# Fitting a nanobody to ribosomal protein bS16

The nanobody covered a surface of bS16, a protein of the bacterial small ribosomal subunit, where a strand runs beside two helices and lysines lie among nonpolar side chains.

Target sequence: MVKIRLSRYGTKKRPFYKMVVADSRFSRNGRFIERIGYFNPIAKGKSEKLKLDLKRIKYWIDQGAQMSERTKKLIKSINKKEAIL

Starting nanobody: EVQLVESGGGLVQPGGSLRLSCAASGFKSEPTSMSWVRQAPGKGLEWVATIYIFLGSIDYVDSVKGRFTISRDNAKKSLYLQMNSLRAEDTAVYYCAAEAFDRYDPLWIKLYRGQGTLVTVSS

All structures and binding changes were computed, and none was checked by measurement. Numbering is sequential along each chain and follows no antibody scheme. Each design was made from, and compared with, the reference, meaning the best nanobody so far. Swaps always refer to the nanobody.

## The loops across the helices and strand

After T50→Q + L55→I + D59→Y + W108→M, the nanobody was predicted to hold the target more loosely than the reference. The old residues had hydrogen-bonded to target N79, packed around target M67 and I75, formed salt bridges with target K76 and K80, and touched target E48, respectively. No reliable pose emerged, so losing the charge pairing was only one possible cause.

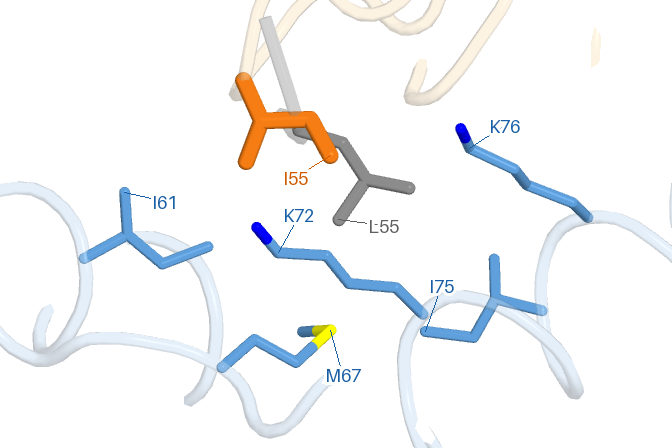
L55→I is overlaid on the reference pose near target I61, M67, K72, I75 and K76, with the old side chain gray, the new orange and target residues blue. These views use one predicted model apiece and draw its polar contacts as dashes; the text counts only contacts that most of the models share.

The A100→Y + F101→N mutant was expected to bind more avidly, and became the reference. In CDR3, Y100 grazed target L54 where alanine had made no steady contact, while N101 rested against that leucine as phenylalanine had. These small differences did not explain the gain.

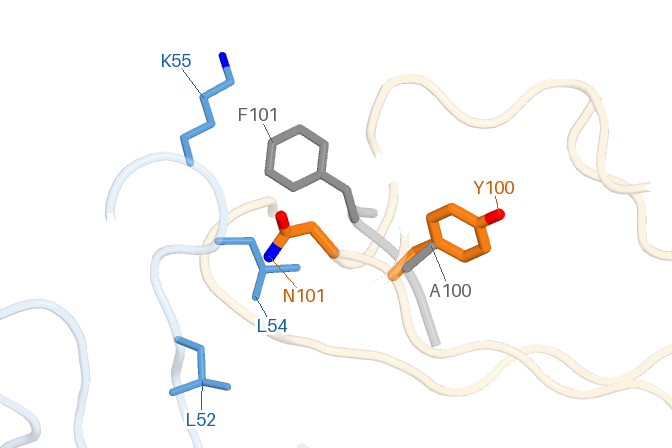
A100→Y + F101→N is shown beside target L52, L54 and K55.

With L55→E, predicted binding suffered greatly. This CDR2 leucine had lain against target M67, K72 and K76, and the variant could not be placed reliably. Lysines might seem to invite a glutamate, but their hydrocarbon stems, together with the methionine, probably offered a nonpolar seat unsuited to a charge.

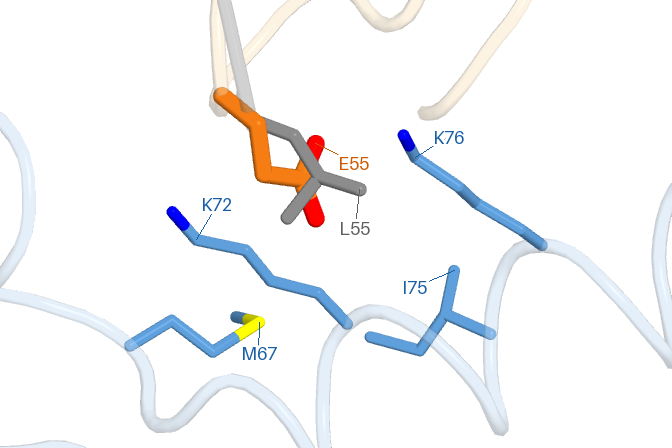
L55→E is overlaid on the reference pose near target M67, K72, I75 and K76.

For S33→R + S35→D, the computed verdict was strongly unfavorable. In CDR1, S33 had hydrogen-bonded to target N79, which S35 just reached. The pose became uncertain, perhaps because larger, charged residues did not fit around that asparagine.

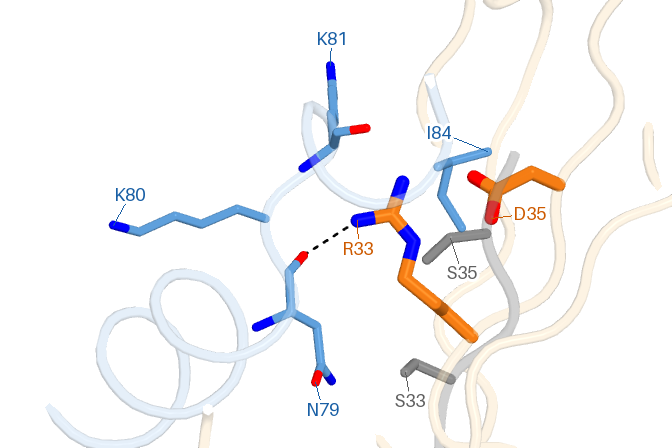
S33→R + S35→D is shown with target N79, K80, K81 and I84.

The L107→F variant was modelled to perform on par with the reference and was not kept. The ring added contact with target D53, retaining the packing against target K51 and the backbone hydrogen bond to target L52. A bond between backbones needs no particular side chain, which may explain the tolerance.

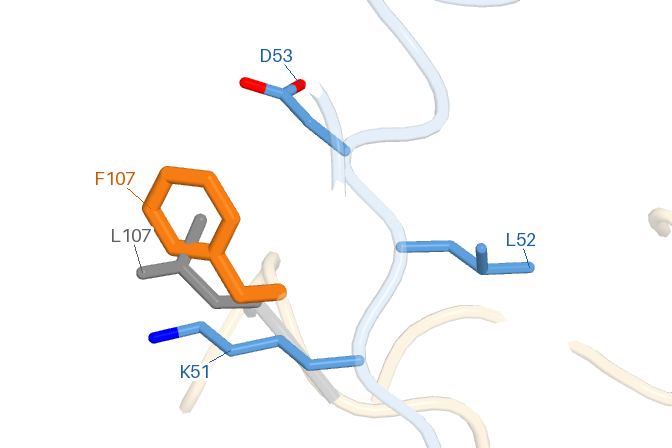
L107→F is shown beside target K51, L52 and D53.

After Y52→H + F54→Q, the predicted hold was far looser. Nanobody Y52 had leaned on target K76 and N79, and F54 on target L54 and K58. No dependable pose remained. Lost nonpolar surface was a plausible cause, though neither swap was tested alone.

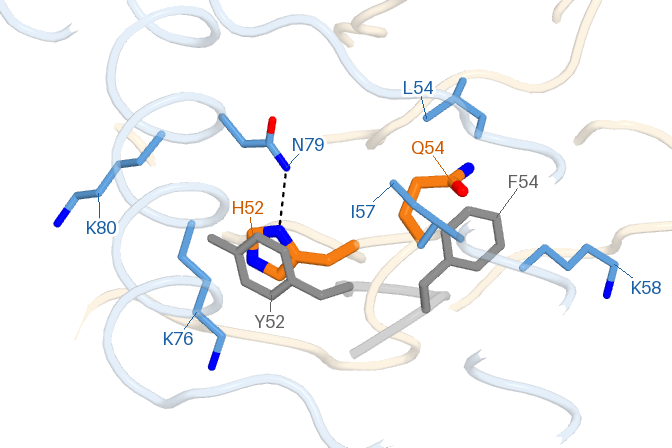
Y52→H + F54→Q is shown with target L54, K58, K76 and N79.

The L55→D + E99→N + N101→D + L107→Q mutant was expected to bind far less avidly. The original residues had met target M67, N79, L54 and K51, respectively, among others. The new pose was unresolved, but placing carboxylates at two nonpolar contacts may have been costly, echoing L55→E.

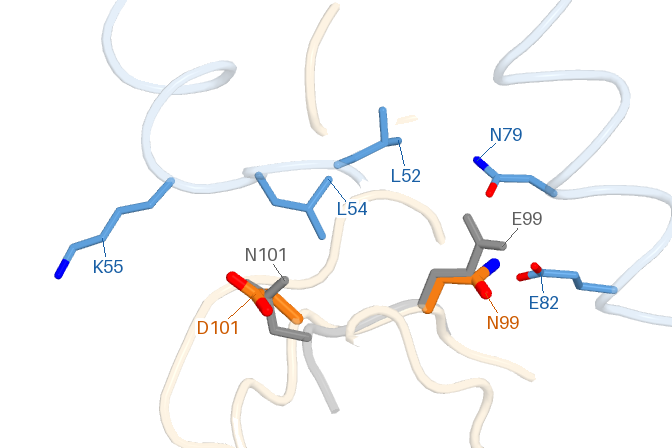
E99→N + N101→D is shown with target L52, L54, N79 and E82.

## CDR3 and the C-terminal helix

With E99→H + L111→A, predicted binding was essentially unaffected, and the reference stayed. E99 had hydrogen-bonded to target N79 while sitting near the like charge of target E82; histidine bonded to E82 instead. A111 lost the leucine's contact with target A83, so gains and losses may have cancelled.

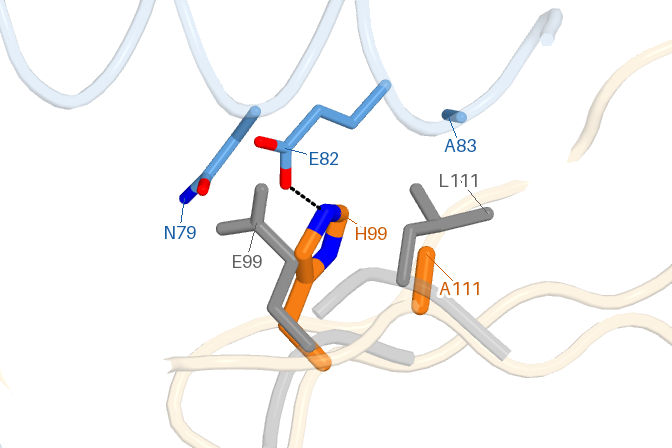
E99→H + L111→A is shown beside target N79, E82 and A83.

For Y52→Q + E99→Y + W108→E + I109→Y, the computed verdict was neutral, and nothing was carried forward. Q52, Y99 and Y109 hydrogen-bonded to the target backbone, and E108 formed a salt bridge with target K51. However, the pose shifted and nanobody L55 left target M67, K72 and K76, possibly offsetting the new bonds.

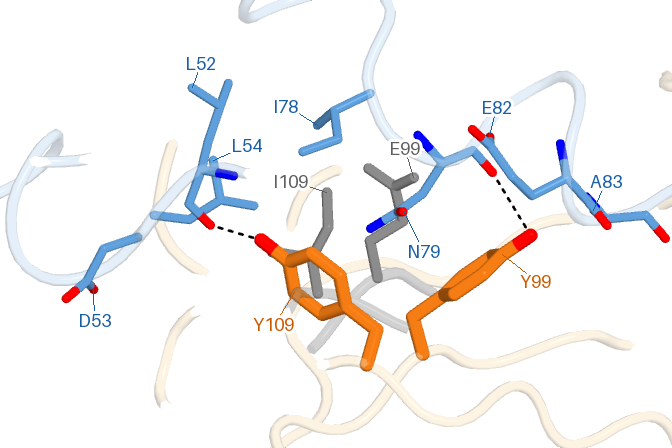
E99→Y + I109→Y is shown with target L52, I78, N79, E82 and A83.

## The target's leucines and their surroundings

The T32→L variant was modelled to perform far better, and became the reference. Threonine had touched only target L54, whereas leucine also reached target L52 and I75. Nanobody I109 gained a backbone hydrogen bond to target L50, although S57 lost its bond to target K76. The longer nonpolar side chain probably filled space between the strand and helices.

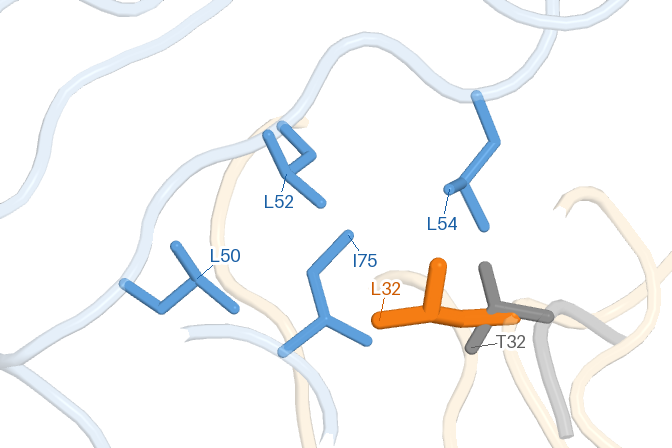
T32→L is shown among target L50, L52, L54 and I75.

After F54→W + D59→A, the nanobody was predicted to hold on far more loosely. F54 had fitted against target I57, K58 and I61, and D59 had paired with target K76 and K80. Without a trustworthy pose, crowding by the larger ring could not be separated from loss of the salt bridges.

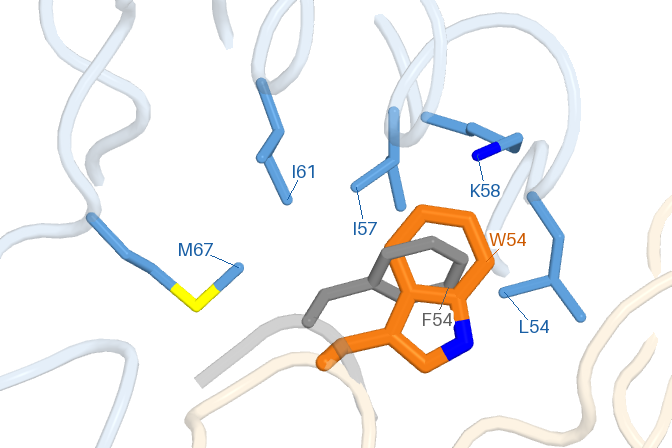
F54→W is shown with target L54, I57, K58, I61 and M67.

The E99→W + Y100→A + W108→R + I109→L mutant was expected to bind more avidly, and all four swaps entered the reference. W99 lay against target E82, giving up the glutamate's bond to target N79, and L109 kept the packing against target L50, L52 and L54. A100 only grazed target L54, and R108 lost touch with target K51. Removing an acid near E82 may have helped, as may new packing by nanobody E30, Y52 and F54, but no swap was isolated.

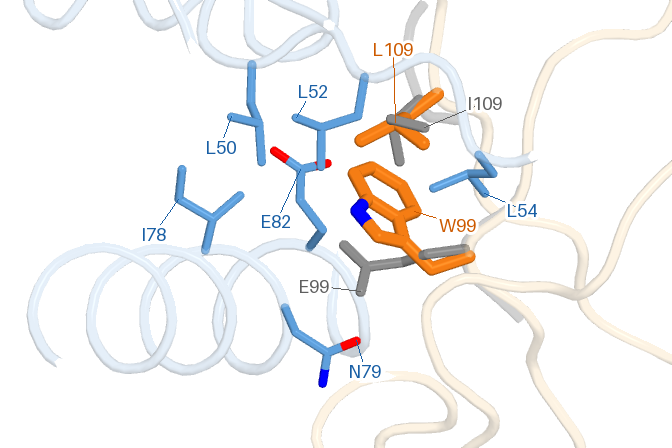
E99→W + I109→L is shown with target L50, L52, L54, N79 and E82.

With L32→T + L109→I, which restored two starting residues, predicted binding suffered badly. T32 no longer reached target L52 or I75, and I109 missed target L50. Nanobody T50 and Y52 also lost their bonds to target N79. This agreed with the value of L32, while leaving the share of position 109 unknown.

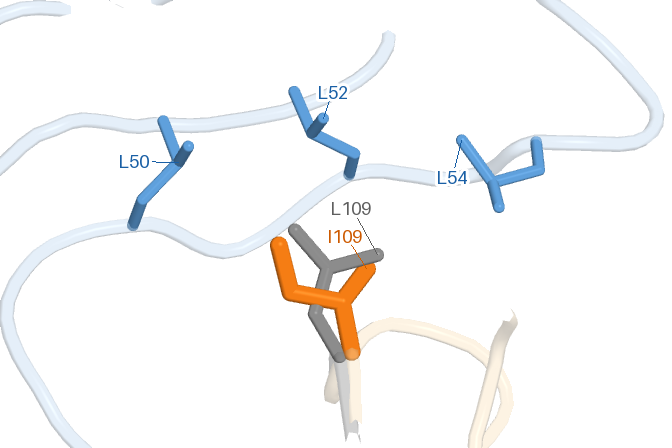
L109→I is shown beside target L50, L52 and L54.

## The strand edge and neighboring helices

For K28→T + Y104→D + L107→Y + L111→Y, the computed verdict was neutral, and the reference stood. Y107 extended to target I36 and G37, and Y111 added target E82, while positions 28 and 104 had little or no contact before or after. Extra contact here apparently added little.

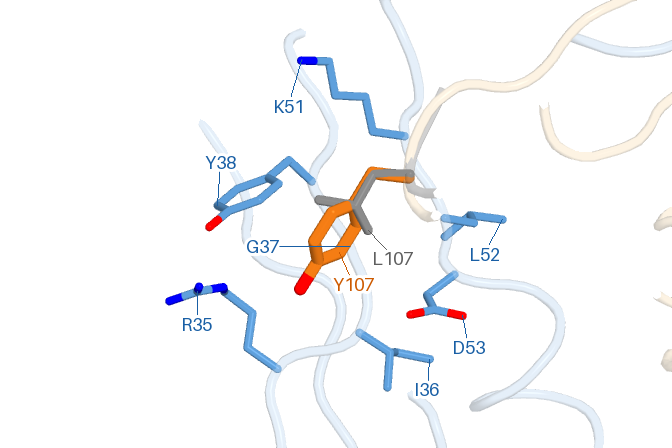
L107→Y is shown with target I36, G37, K51, L52 and D53.

The L55→T + S57→R + W99→Y + L107→D variant was modelled to perform far worse. It had no reliable pose. Threonine may have underfilled the leucine's seat by target M67 and I75, and arginine put a positive charge where serine had bonded to target K76. The swaps facing target E82 and D53 could also have contributed.

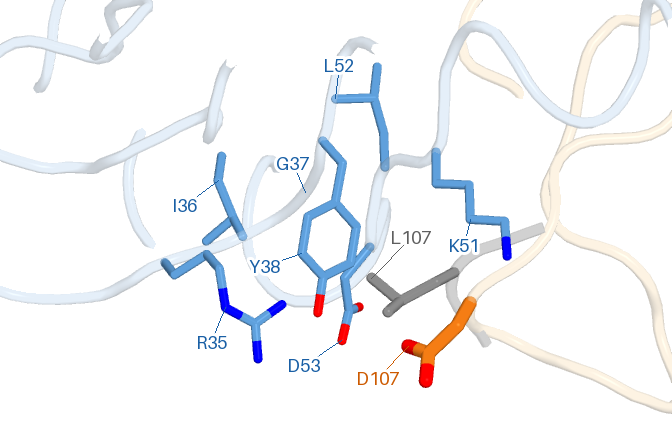
L107→D is overlaid on the reference pose near target K51, L52 and D53.

After L32→N + T50→D, the predicted hold was looser. N32 hydrogen-bonded to the backbone of target I75 but gave up packing against that residue and target L52. D50 scarcely reached target N79, to which threonine had bonded. The new polar contacts seemingly did not repay these losses.

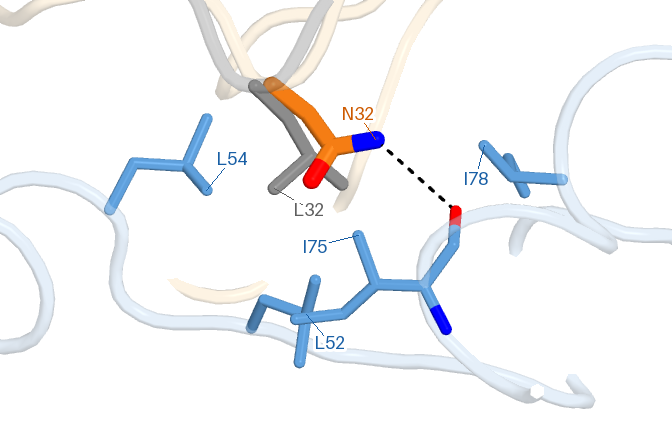
L32→N is shown among target L52, L54, I75 and I78.

The L107→I mutant was expected to bind much as the reference did, and was not kept. Isoleucine added target Y38 and preserved the backbone bond to target L52, again suggesting tolerance of different nonpolar shapes.

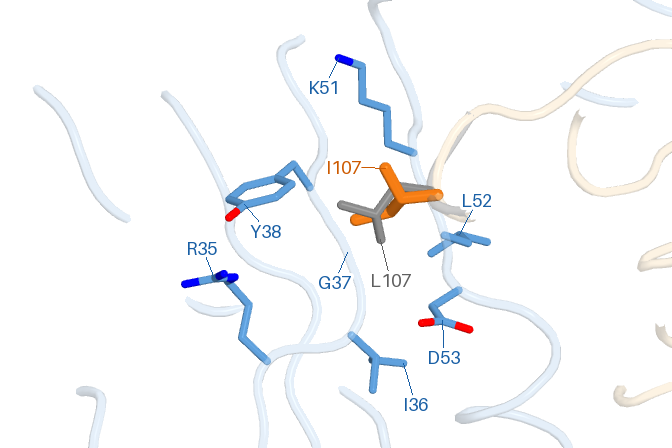
L107→I is shown with target Y38, K51, L52 and D53.

With S57→Y + W99→N + N101→W + L109→F, predicted binding suffered severely. N101 had hydrogen-bonded to the backbone of target L52 and L54; tryptophan instead lay against target L50, I78 and N79. F109 largely left the target leucines, Y57 lost the bond to target K76, and N99 traded target E82 for N79. Nanobody L32 also lost target I75, suggesting that the added bulk disturbed the central packing.

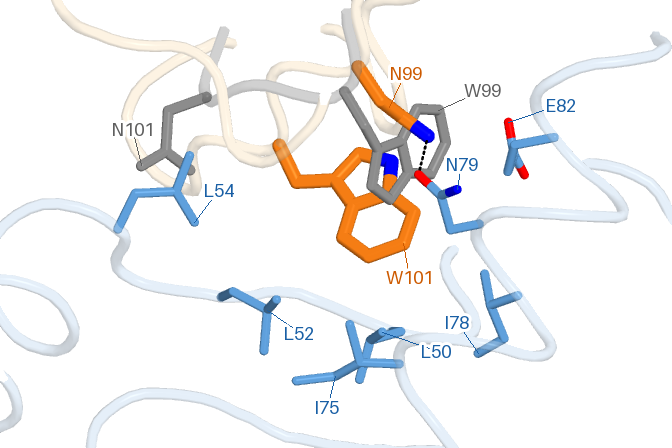
W99→N + N101→W is shown with target L50, L52, L54, I78, N79 and E82.

## The whole interface

The best design combined T32→L + E99→W + F101→N + W108→R + I109→L, with position 100 back at alanine. It was predicted, in a confident pose, to bind far better than the start.

Final nanobody: EVQLVESGGGLVQPGGSLRLSCAASGFKSEPLSMSWVRQAPGKGLEWVATIYIFLGSIDYVDSVKGRFTISRDNAKKSLYLQMNSLRAEDTAVYYCAAWANDRYDPLRLKLYRGQGTLVTVSS

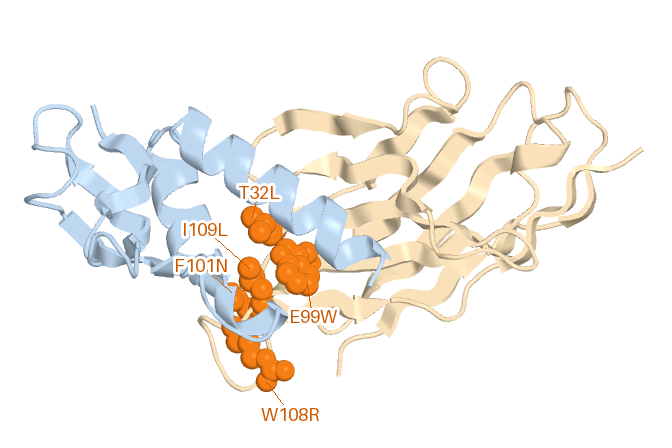
The final complex is shown with the target pale blue, the nanobody pale orange and side chains differing from the start as orange spheres.

The predictions favored a nonpolar center covering target L50, L52, L54 and I75. Single swaps gave the clearest support to nanobody L32 there, and to leucine over glutamate at position 55, beside target M67. Grouped swaps suggested, less firmly, keeping nanobody F54 and L109 for packing, W99 against target E82, and N101 for bonds to the target backbone.

Around that center, they favored small hydroxyl side chains at nanobody positions 33 and 50 for target N79, and an acid at 59 for target K76 and K80. Position 107 accepted several nonpolar or aromatic residues with its backbone bond intact. The designs that fared worse counselled against polar residues at 32, acids at 55, charged replacements at 33 and 35 together, and bulky rings at both 101 and 109.